# Changing an antibody Fv against a bacterial GIY-YIG protein

The target is a bacterial protein containing a GIY-YIG domain, and the sequence here may cover just one domain.

Target sequence: MLMAFYVYIMANRRNGTLYIGSTDDLARRVFEHQSQVRGFTAKYGCTMLVWFERHETRESALIRERRLKEWLRSWKLMLIEESNPDWRDLGSDFLG

The binder is an antibody Fv, numbered sequentially along each chain.

Starting design: VH: EVQLVESGGGLVQPGGSLRLSCAASGFTDGDYIEVWVRQAPGKGLEWVAFIFGGGTTIYYADTMKGRFTISRDNSKNTLYLQMNSLRAEDTAVYYCTRNDLLDEPKTVWGQGTLVTVSS VL: DIQMTQSPSSLSASVGDRVTITCSASSSVDAQYWYQQKPGKSPKPWIYRDGTLSSGVPSRFSGSGSGTDFTLTISSLQPEDFATYYCQHIEKYIITFGQGTKVEIK

Predicted structure:
Amino acid sequence: MLMAFYVYIMANRRNGTLYIGSTDDLARRVFEHQSQVRGFTAKYGCTMLVWFERHETRESALIRERRLKEWLRSWKLMLIEESNPDWRDLGSDFLG
Amino acid sequence: EVQLVESGGGLVQPGGSLRLSCAASGFTDGDYIEVWVRQAPGKGLEWVAFIFGGGTTIYYADTMKGRFTISRDNSKNTLYLQMNSLRAEDTAVYYCTRNDLLDEPKTVWGQGTLVTVSS
Amino acid sequence: DIQMTQSPSSLSASVGDRVTITCSASSSVDAQYWYQQKPGKSPKPWIYRDGTLSSGVPSRFSGSGSGTDFTLTISSLQPEDFATYYCQHIEKYIITFGQGTKVEIK
Repeated sequence: MLMAFYVYIMANRRNGTLYIGSTDDLARRVFEHQSQVRGFTAKYGCTMLVWFERHETRESALIRERRLKEWLRSWKLMLIEESNPDWRDLGSDFLG
Repeated sequence: EVQLVESGGGLVQPGGSLRLSCAASGFTDGDYIEVWVRQAPGKGLEWVAFIFGGGTTIYYADTMKGRFTISRDNSKNTLYLQMNSLRAEDTAVYYCTRNDLLDEPKTVWGQGTLVTVSS
Repeated sequence: DIQMTQSPSSLSASVGDRVTITCSASSSVDAQYWYQQKPGKSPKPWIYRDGTLSSGVPSRFSGSGSGTDFTLTISSLQPEDFATYYCQHIEKYIITFGQGTKVEIK
């Protein structure tokens, strides 16, 4: 259990612009998104962590990330709302 | 090989009830969307009900609300459609479909099961 | 609700003809797809949202369009293309099918 990989979704607001990524250090990556001055999340203000999923291997996380990026937007929204119906910033729970 | 098999269709009188089953096999674990779609003889396709997250998210077409219930038994990997207060206009072939969200757009369709509502 | 208008309802054409089927939505859609259905069979995915052909679909088929207006084209109609074609659009959990276009070979 020392190595964990995450697939995650950042958003700018409820039903807003979404960013999908994967990482081996979720807290650091979320902080980077919140601190960036350039790039997609800076341009659209995607600073809320609204969904994430733990994976045992890098390959599993990469496959999942790739597939999620191909999903219809409406299915990504359903995925978020299943576990996070209020669109809470999940990052504030472990960053704060 | 992935497969969906519908069953439970048949002849029923108006006002009657029927439960359709859709057994899934060969699918890997993961997220999926399952949908019932029907087709009246000589007519087009009409979605009936939508289920996601193994049953946590469920929606119905407006014309089906209150009479039809979608559900699933996760231990049997089987989808159900409970149809109550059946009417002649519910006569159709009923298909189950599944999208195993790992490989869009690979939607799998069953062979369909015929429901005939007639006096 | 989004209204879908598929045109024509049916057509007859000769082998080798170019065939075009259109599908118009009353407002922009999240995704749009095409299905082929032969008599007595389940519908098959045929063309999906970016114009990509499903596995096994011949290259004479193409899909194009965006927003509200979409087309399916068969560049040179073959006898095995006799079928009904449905457009489908998806907006969140709302799934709408066009009424279908029956293609008959003269």

The site is mostly helical. It includes the target's nonpolar Trp71, Leu72, Trp75, Leu77, Met78 and Leu79, basic Arg64, Arg67 and Arg73, polar Ser74, and acidic Glu70, Glu81 and Glu82.

All structures and changes in binding here come from computation, not from measurement. Each variant is built on, and compared with, the incumbent, the best design so far. The first incumbent is the starting design, which has no reliable placement on the target.

## Light-chain Tyr93→Arg

Is binding gained or reduced with light-chain Tyr93→Arg?

Result: Gained, by prediction. The Fv now settles on the target, although the new CDR-L3 arginine only grazes target Met78. A positive charge may suit the nearby acidic residues, but that faint contact does not explain the gain. This variant becomes the incumbent.

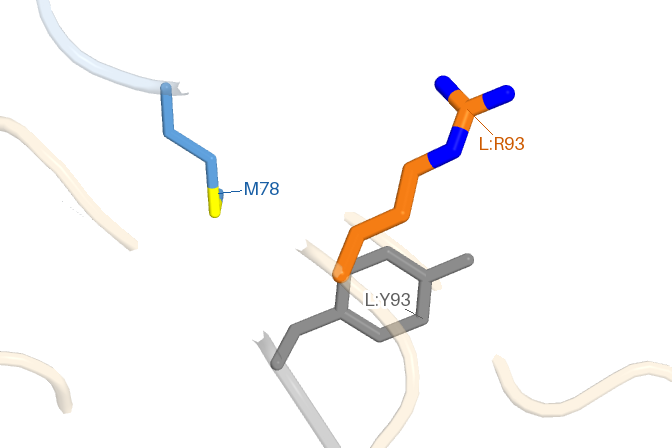
Light-chain Tyr93→Arg beside target Met78, with the old side chain gray, the new one orange and target residues blue. Throughout, dashed lines are the polar contacts of just the one model drawn; a bond that most other predictions lack is treated as absent in the text.

## Light-chain Ile90→Tyr

What does light-chain Ile90→Tyr do to affinity for the target?

Result: It lowers predicted affinity. In CDR-L3, isoleucine rests against target Leu72 and Trp75, while tyrosine keeps only Leu72. Light-chain Arg49 gains a hydrogen bond to the target's Glu70 backbone. However, heavy-chain Leu101 loses its backbone bond to target Leu72, heavy-chain Leu102 leaves target Glu70, and light-chain Lys92 loses its bond to target Asn15. In these surroundings, the larger ring seems to disturb the fit. The incumbent stays.

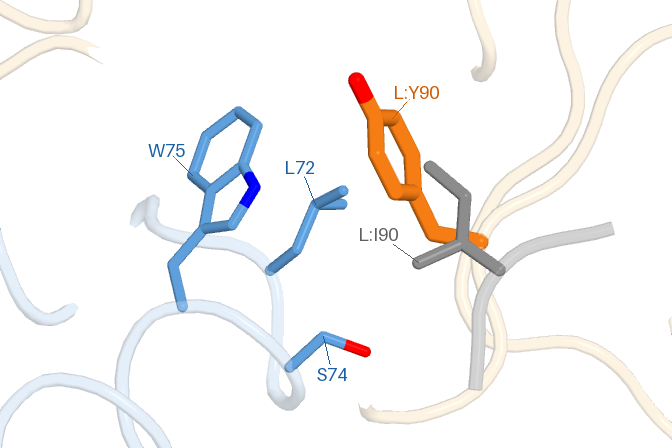
Light-chain Ile90→Tyr with target Leu72, Ser74 and Trp75.

## Light-chain Asp30→Asn

Should light-chain Asp30→Asn be avoided?

Result: Yes, predicted binding drops. This CDR-L1 aspartate lies against target Leu72 and Arg73 and hydrogen-bonds to the backbone and side chain of Ser74. With asparagine, the Fv has no dependable placement. The two residues are similar in size, so the negative charge probably matters beside Arg73. Asp30 is retained.

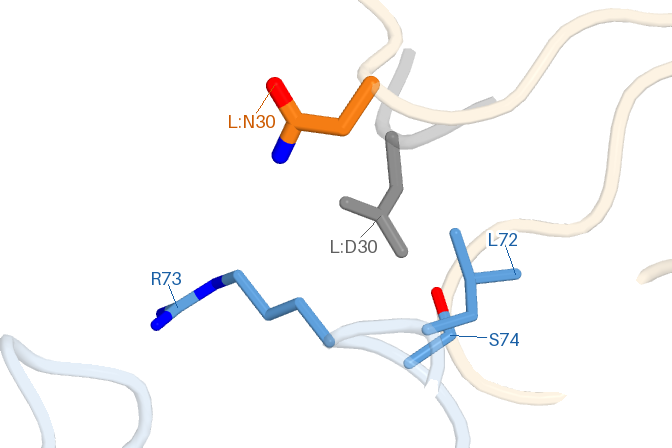
Light-chain Asp30→Asn, laid onto the earlier complex, with target Leu72, Arg73 and Ser74.

## Heavy-chain Asp31→Ser + Phe52→Asn + Thr56→Val

What consequence does heavy-chain Asp31→Ser + Phe52→Asn + Thr56→Val have for binding?

Result: Predicted binding becomes much weaker, and the complex is no longer well defined. In the incumbent, Asp31 of CDR-H1 forms a salt bridge with target Arg64 and touches Trp71. In CDR-H2, Phe52 covers target Trp71, Trp75, Met78 and Leu79, and Thr56 hydrogen-bonds to target Glu82. A charge, an aromatic ring and a hydroxyl disappear together, so none can be singled out. The variant is dropped.

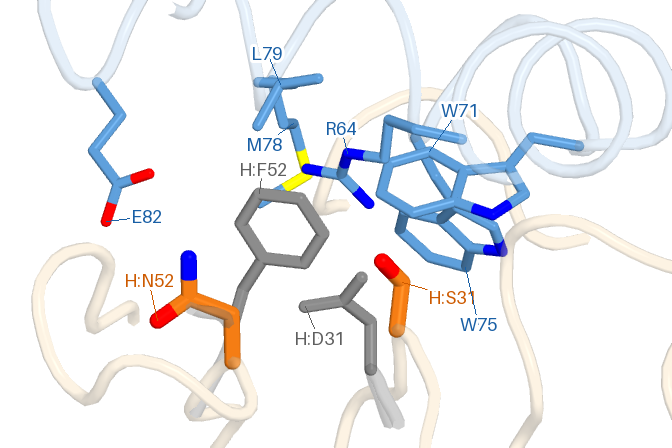
Heavy-chain Phe52→Asn and Asp31→Ser, laid onto the earlier complex, with target Arg64, Trp71, Trp75, Met78, Leu79 and Glu82.

## Heavy-chain Asp31→Asn

Is binding gained or reduced with heavy-chain Asp31→Asn?

Result: Reduced, in the prediction, and the Fv's position becomes uncertain. Asparagine roughly preserves the shape that touches target Trp71 but cannot form the salt bridge with target Arg64. That points to the charge as important. The incumbent stands.

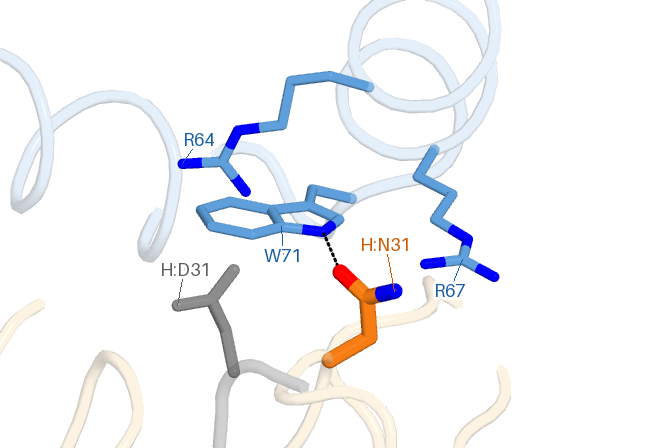
Heavy-chain Asp31→Asn with target Arg64, Arg67 and Trp71.

## Heavy-chain Tyr59→Phe + Leu101→Phe + light-chain Ala31→Thr

What does heavy-chain Tyr59→Phe + Leu101→Phe + light-chain Ala31→Thr do to affinity?

Result: It sharply lowers predicted affinity, leaving no convincing complex. The original Tyr59, in CDR-H2, leans on target Met78. Leu101, in CDR-H3, sits against target Trp71 and Trp75 and bonds backbone to backbone with target Leu72, which light-chain Ala31 of CDR-L1 also touches. Larger residues at the latter two binder positions may crowd the interface, but the changes cannot be separated. None is kept.

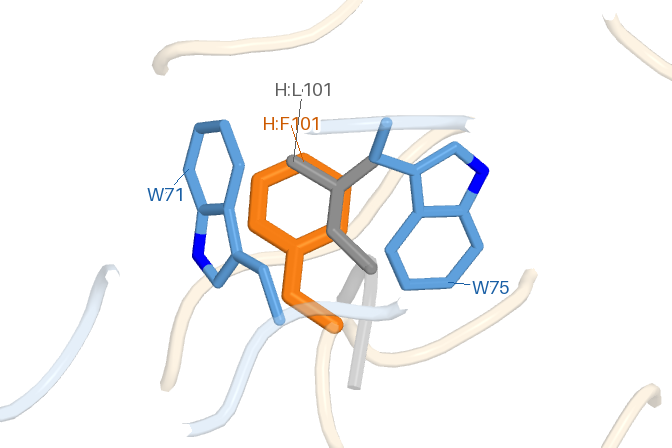
Heavy-chain Leu101→Phe with target Trp71 and Trp75.

## Light-chain Glu91→Ser

Should light-chain Glu91→Ser be avoided?

Result: Yes, modelled binding falls. Either residue at this CDR-L3 position only brushes target Ser74. Next door, light-chain Lys92 gains contact with target Leu77 and loses its hydrogen bond to target Asn15. The effect may be indirect, through the arrangement of the loop. The incumbent stays.

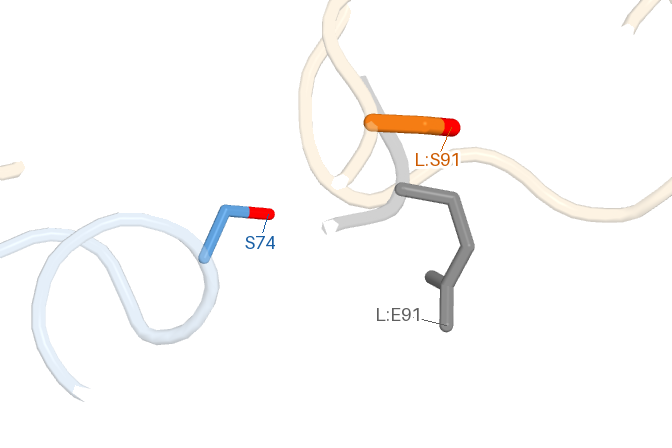
Light-chain Glu91→Ser beside target Ser74.

## Heavy-chain Asp31→Ala

What consequence does heavy-chain Asp31→Ala have for binding?

Result: Binding is predicted to become far weaker, with no settled placement. A methyl group cannot pair with target Arg64 and offers less surface to target Trp71. The larger loss than with asparagine suggests that polarity or shape counts alongside charge. Asp31 remains.

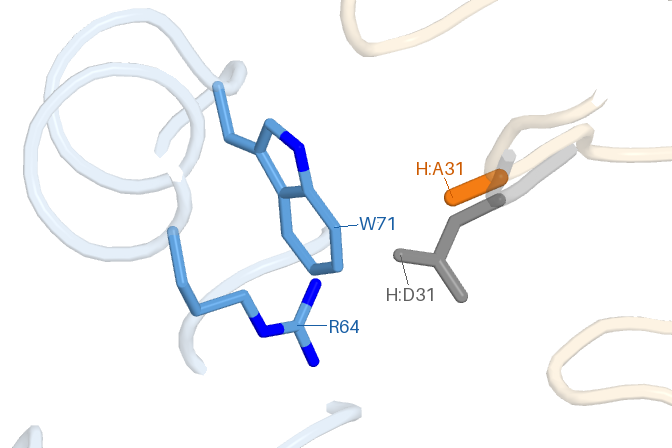
Heavy-chain Asp31→Ala, laid onto the earlier complex, with target Arg64 and Trp71.

## Heavy-chain Asp31→Val

Is binding gained or reduced with heavy-chain Asp31→Val?

Result: Greatly reduced, by prediction, and the Fv cannot be placed reliably. Valine offers more nonpolar surface than alanine for target Trp71, but nothing for target Arg64. Such bulk apparently cannot replace the salt bridge. The incumbent holds.

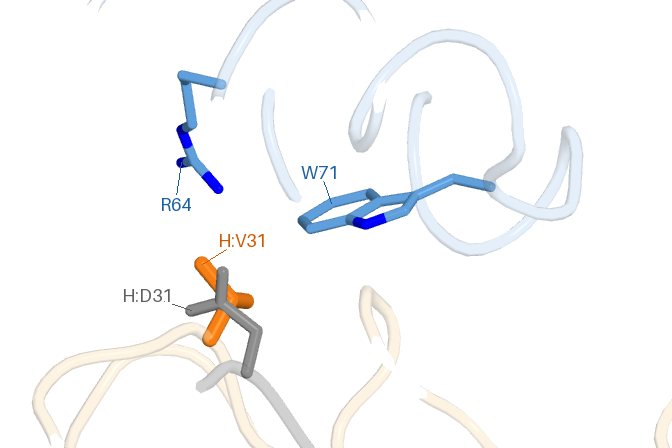
Heavy-chain Asp31→Val with target Arg64 and Trp71.

## Heavy-chain Tyr59→Trp + Leu101→Ile

What does heavy-chain Tyr59→Trp + Leu101→Ile do to affinity?

Result: It lowers computed affinity by a wide margin, and no clear binding arrangement emerges. Tryptophan enlarges the ring that meets target Met78, while isoleucine moves the branch point of the side chain that meets target Trp71 and Trp75. Both remain hydrophobic, so shape may be the problem at either position. The pair is discarded.

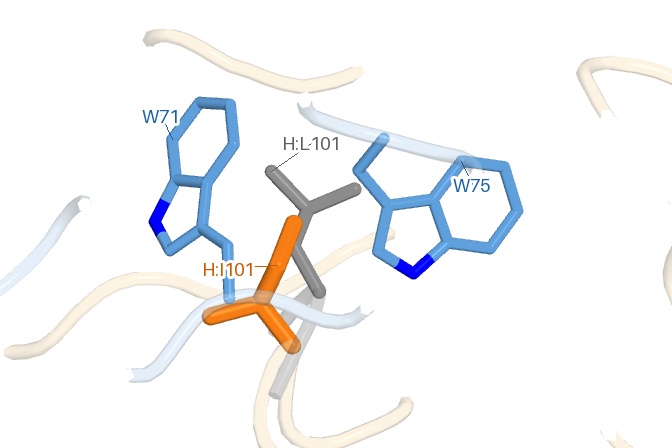
Heavy-chain Leu101→Ile with target Trp71 and Trp75.

## Light-chain Ile90→Tyr + Lys92→His

Should light-chain Ile90→Tyr + Lys92→His be avoided?

Result: No, it boosts predicted binding. This time Tyr90 keeps both of isoleucine's partners, target Leu72 and Trp75. Lys92 has hydrogen bonds to target Asn15 and Ser74 and a salt bridge to Glu81, whereas His92 rests on target Leu77 and hydrogen-bonds to Glu81.

Elsewhere, heavy-chain Leu101 switches its backbone bond from target Leu72 to Trp71, and light-chain Asp30 trades a bond to target Ser74 for one to the Arg73 backbone. Light-chain Arg49 bonds to the target's Glu70 backbone, while heavy-chain Leu102 loses contact with that residue.

Since Tyr90 alone is unfavorable, histidine may help the loop accommodate it, although His92 is not tested alone. Both changes enter the new incumbent.

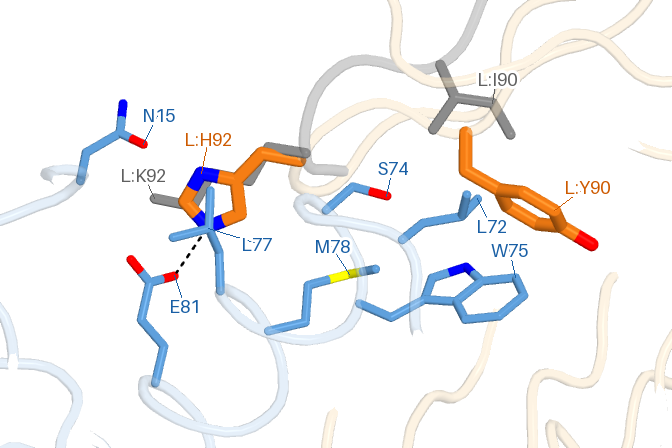
Light-chain Lys92→His and Ile90→Tyr with target Asn15, Leu72, Ser74, Trp75, Leu77, Met78 and Glu81.

## Heavy-chain Gly53→Asn + Asn99→Phe

What consequence does heavy-chain Gly53→Asn + Asn99→Phe have for binding?

Result: Hardly any; predicted binding is about the same. Position 53, in CDR-H2, skims target Glu82 before and after. In CDR-H3, Asn99 brushes target Trp75, but Phe99 finds no lasting partner. Heavy-chain Ile33 and Phe52 lose contact with target Trp75, and heavy-chain Thr56 loses its bond to target Glu82, at no evident net cost. The incumbent stays.

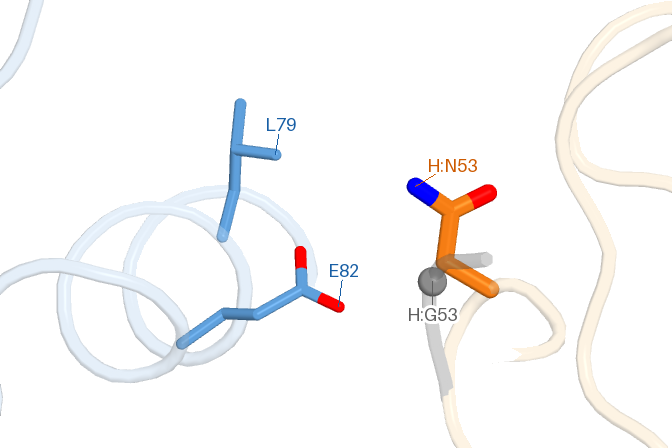
Heavy-chain Gly53→Asn with target Leu79 and Glu82.

## Heavy-chain Thr57→Ile

Is binding gained or reduced with heavy-chain Thr57→Ile?

Result: Markedly reduced, according to the prediction. This CDR-H2 threonine scarcely reaches target Glu82, whereas isoleucine presses against both Met78 and Glu82. The added contact does not explain the loss, though a nonpolar group beside a carboxylate may be costly. Thr57 is retained.

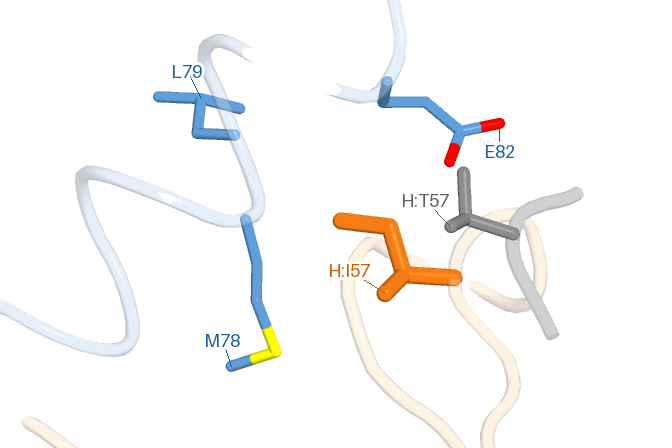
Heavy-chain Thr57→Ile with target Met78, Leu79 and Glu82.

## Heavy-chain Leu101→Trp + light-chain Asp30→Val

What does heavy-chain Leu101→Trp + light-chain Asp30→Val do to affinity?

Result: It lowers expected affinity steeply, and the Fv loses its defined position. Tryptophan may be too large where Leu101 fits against target Trp71 and Trp75 and bonds to Trp71 through its backbone. Valine has no polar side chain to replace Asp30's bond to the target's Arg73 backbone. Either change could be responsible, and neither is kept.

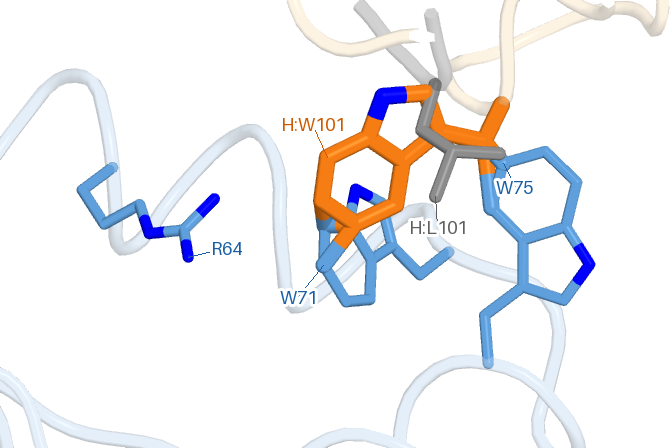
Heavy-chain Leu101→Trp with target Arg64, Trp71 and Trp75.

## Heavy-chain Gly54→Tyr + Thr57→Ile

Should heavy-chain Gly54→Tyr + Thr57→Ile be avoided?

Result: Yes, predicted binding drops heavily, with no trustworthy placement. Both original CDR-H2 residues lie just within reach of target Glu82. Ile57 is already damaging alone, so the effect of tyrosine is unclear, beyond its failure to rescue the variant. The incumbent stands.

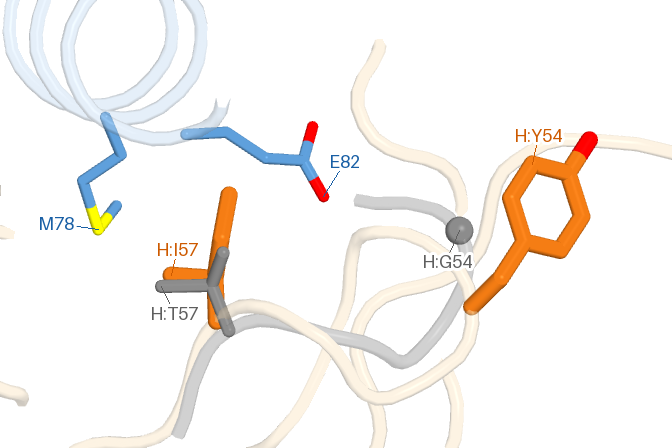
Heavy-chain Thr57→Ile and Gly54→Tyr, laid onto the earlier complex, with target Met78 and Glu82.

## Light-chain Glu91→Gly

What consequence does light-chain Glu91→Gly have for binding?

Result: Predicted binding becomes stronger. Glutamate grazes target Ser74, and glycine grazes both Ser74 and Met78. Light-chain Asp30 gains contact with target Leu72, while heavy-chain Ile33 loses contact with target Trp75. Serine also removes the charge yet fares worse, so glycine's backbone freedom, or the now different neighbors Tyr90 and His92, may make the difference. This variant becomes the incumbent.

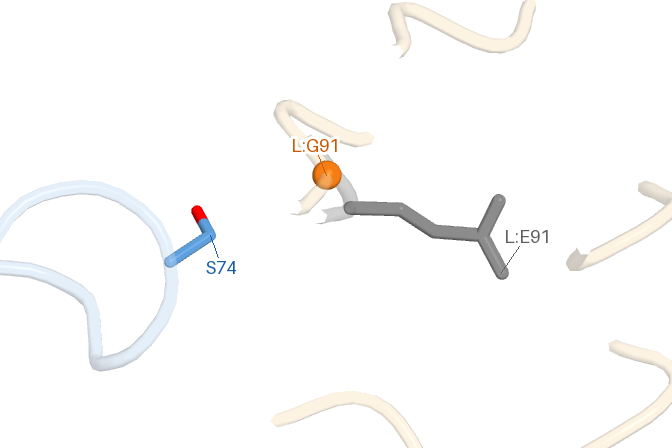
Light-chain Glu91→Gly beside target Ser74.

## Heavy-chain Tyr32→Asn + Asp103→Asn + light-chain Asp30→Glu

Is binding gained or reduced with heavy-chain Tyr32→Asn + Asp103→Asn + light-chain Asp30→Glu?

Result: Neither; it is essentially unchanged in the prediction. Position 32, in CDR-H1, has no persistent target contact either way. Position 103, in CDR-H3, brushes target Arg67 and, as asparagine, Glu70 too. Glu30 keeps aspartate's contacts with target Leu72 and the Arg73 backbone, lies more fully against Arg73, and adds hydrogen bonds to target Ser74. This fits a preference for an acid there, but the variant brings no net gain and is not kept.

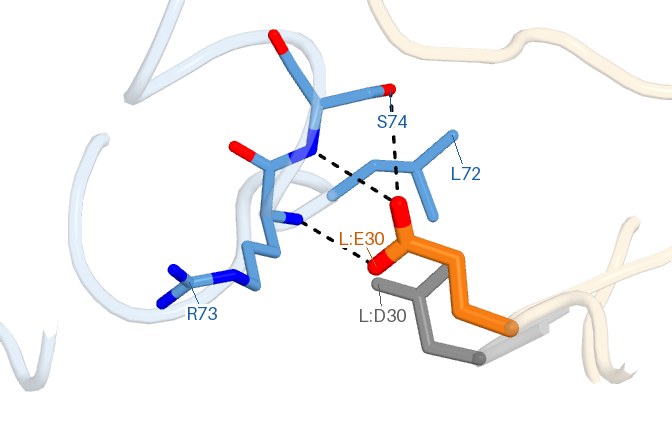
Light-chain Asp30→Glu with target Leu72, Arg73 and Ser74.

## Heavy-chain Thr56→Gly + Asn99→Thr + Leu102→Asp

What does heavy-chain Thr56→Gly + Asn99→Thr + Leu102→Asp do to affinity?

Result: It raises predicted affinity. Gly56 uses its backbone to replace threonine's hydrogen bond to target Glu82. Thr99 gives up asparagine's faint touch on target Trp75. In CDR-H3, Asp102 lies against target Arg67 as leucine does, and adds a hydrogen bond to target Trp71. Heavy-chain Glu104 now meets target Trp75, and light-chain Tyr33 meets target Leu72. An acid beside Arg67 plausibly helps, but no change is isolated. All three are carried forward.

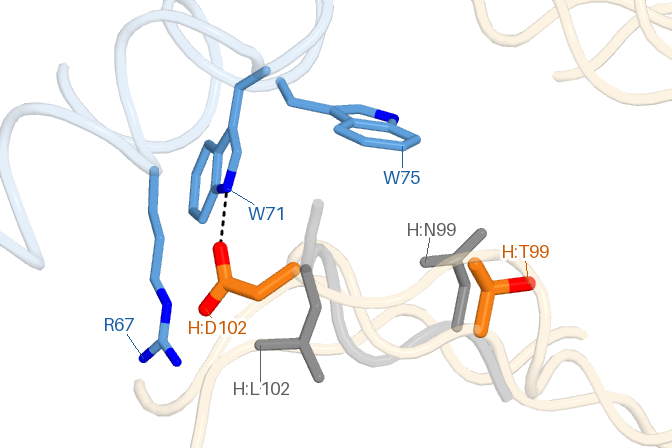
Heavy-chain Leu102→Asp and Asn99→Thr with target Arg67, Trp71 and Trp75.

## The final design

The best design overall carries heavy-chain Thr56→Gly + Asn99→Thr + Leu102→Asp and light-chain Ile90→Tyr + Glu91→Gly + Lys92→His + Tyr93→Arg. It is predicted to bind far better than the starting design, with a confidently modelled interface.

Final design: VH: EVQLVESGGGLVQPGGSLRLSCAASGFTDGDYIEVWVRQAPGKGLEWVAFIFGGGGTIYYADTMKGRFTISRDNSKNTLYLQMNSLRAEDTAVYYCTRTDLDDEPKTVWGQGTLVTVSS VL: DIQMTQSPSSLSASVGDRVTITCSASSSVDAQYWYQQKPGKSPKPWIYRDGTLSSGVPSRFSGSGSGTDFTLTISSLQPEDFATYYCQHYGHRIITFGQGTKVEIK

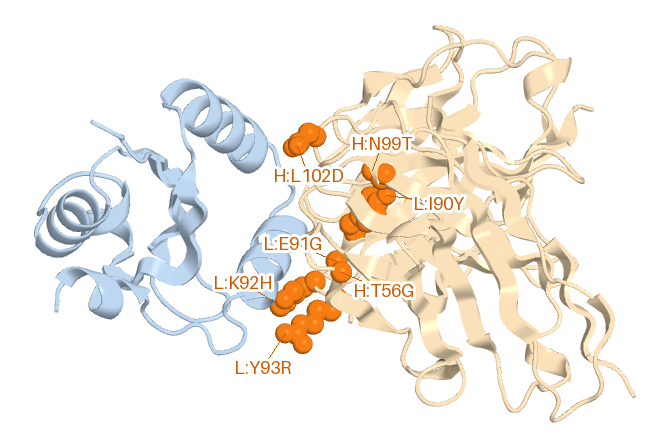
The whole final complex, with the target pale blue, the binder pale orange and side chains that differ from the start as orange spheres.

## What this target wants from a binder

The predictions favor close-fitting nonpolar and aromatic side chains over the middle of the site. Heavy-chain Leu101 covers target Trp71 and Trp75, with heavy-chain Ile33 also on Trp75. Heavy-chain Phe50, Phe52 and Tyr59 gather around target Met78, and Phe52 also reaches Trp75 and Leu79. Light-chain Tyr33 and Tyr90 meet target Leu72, with Tyr90 favored in the company of His92.

Beside the target's arginines, the predictions favor acids. The clearest case is heavy-chain Asp31 opposite Arg64, followed by light-chain Asp30 near Arg73 and, less certainly, heavy-chain Asp102 near Arg67. The target's acidic residues receive hydrogen-bond donors or positive charge. Light-chain His92 and Arg93 engage Glu81, the latter through a salt bridge, and the backbones of heavy-chain Gly55 and Gly56 bond to Glu82. Glycine is also favored at light-chain position 91 between Tyr90 and His92.

The predictions argue against neutralizing heavy-chain Asp31 or light-chain Asp30, and against isoleucine at heavy-chain position 57. Replacing heavy-chain Phe52, Tyr59 or Leu101 also looks risky, though that evidence comes only from combined changes. Extra contact alone does not reliably improve predicted binding at this site.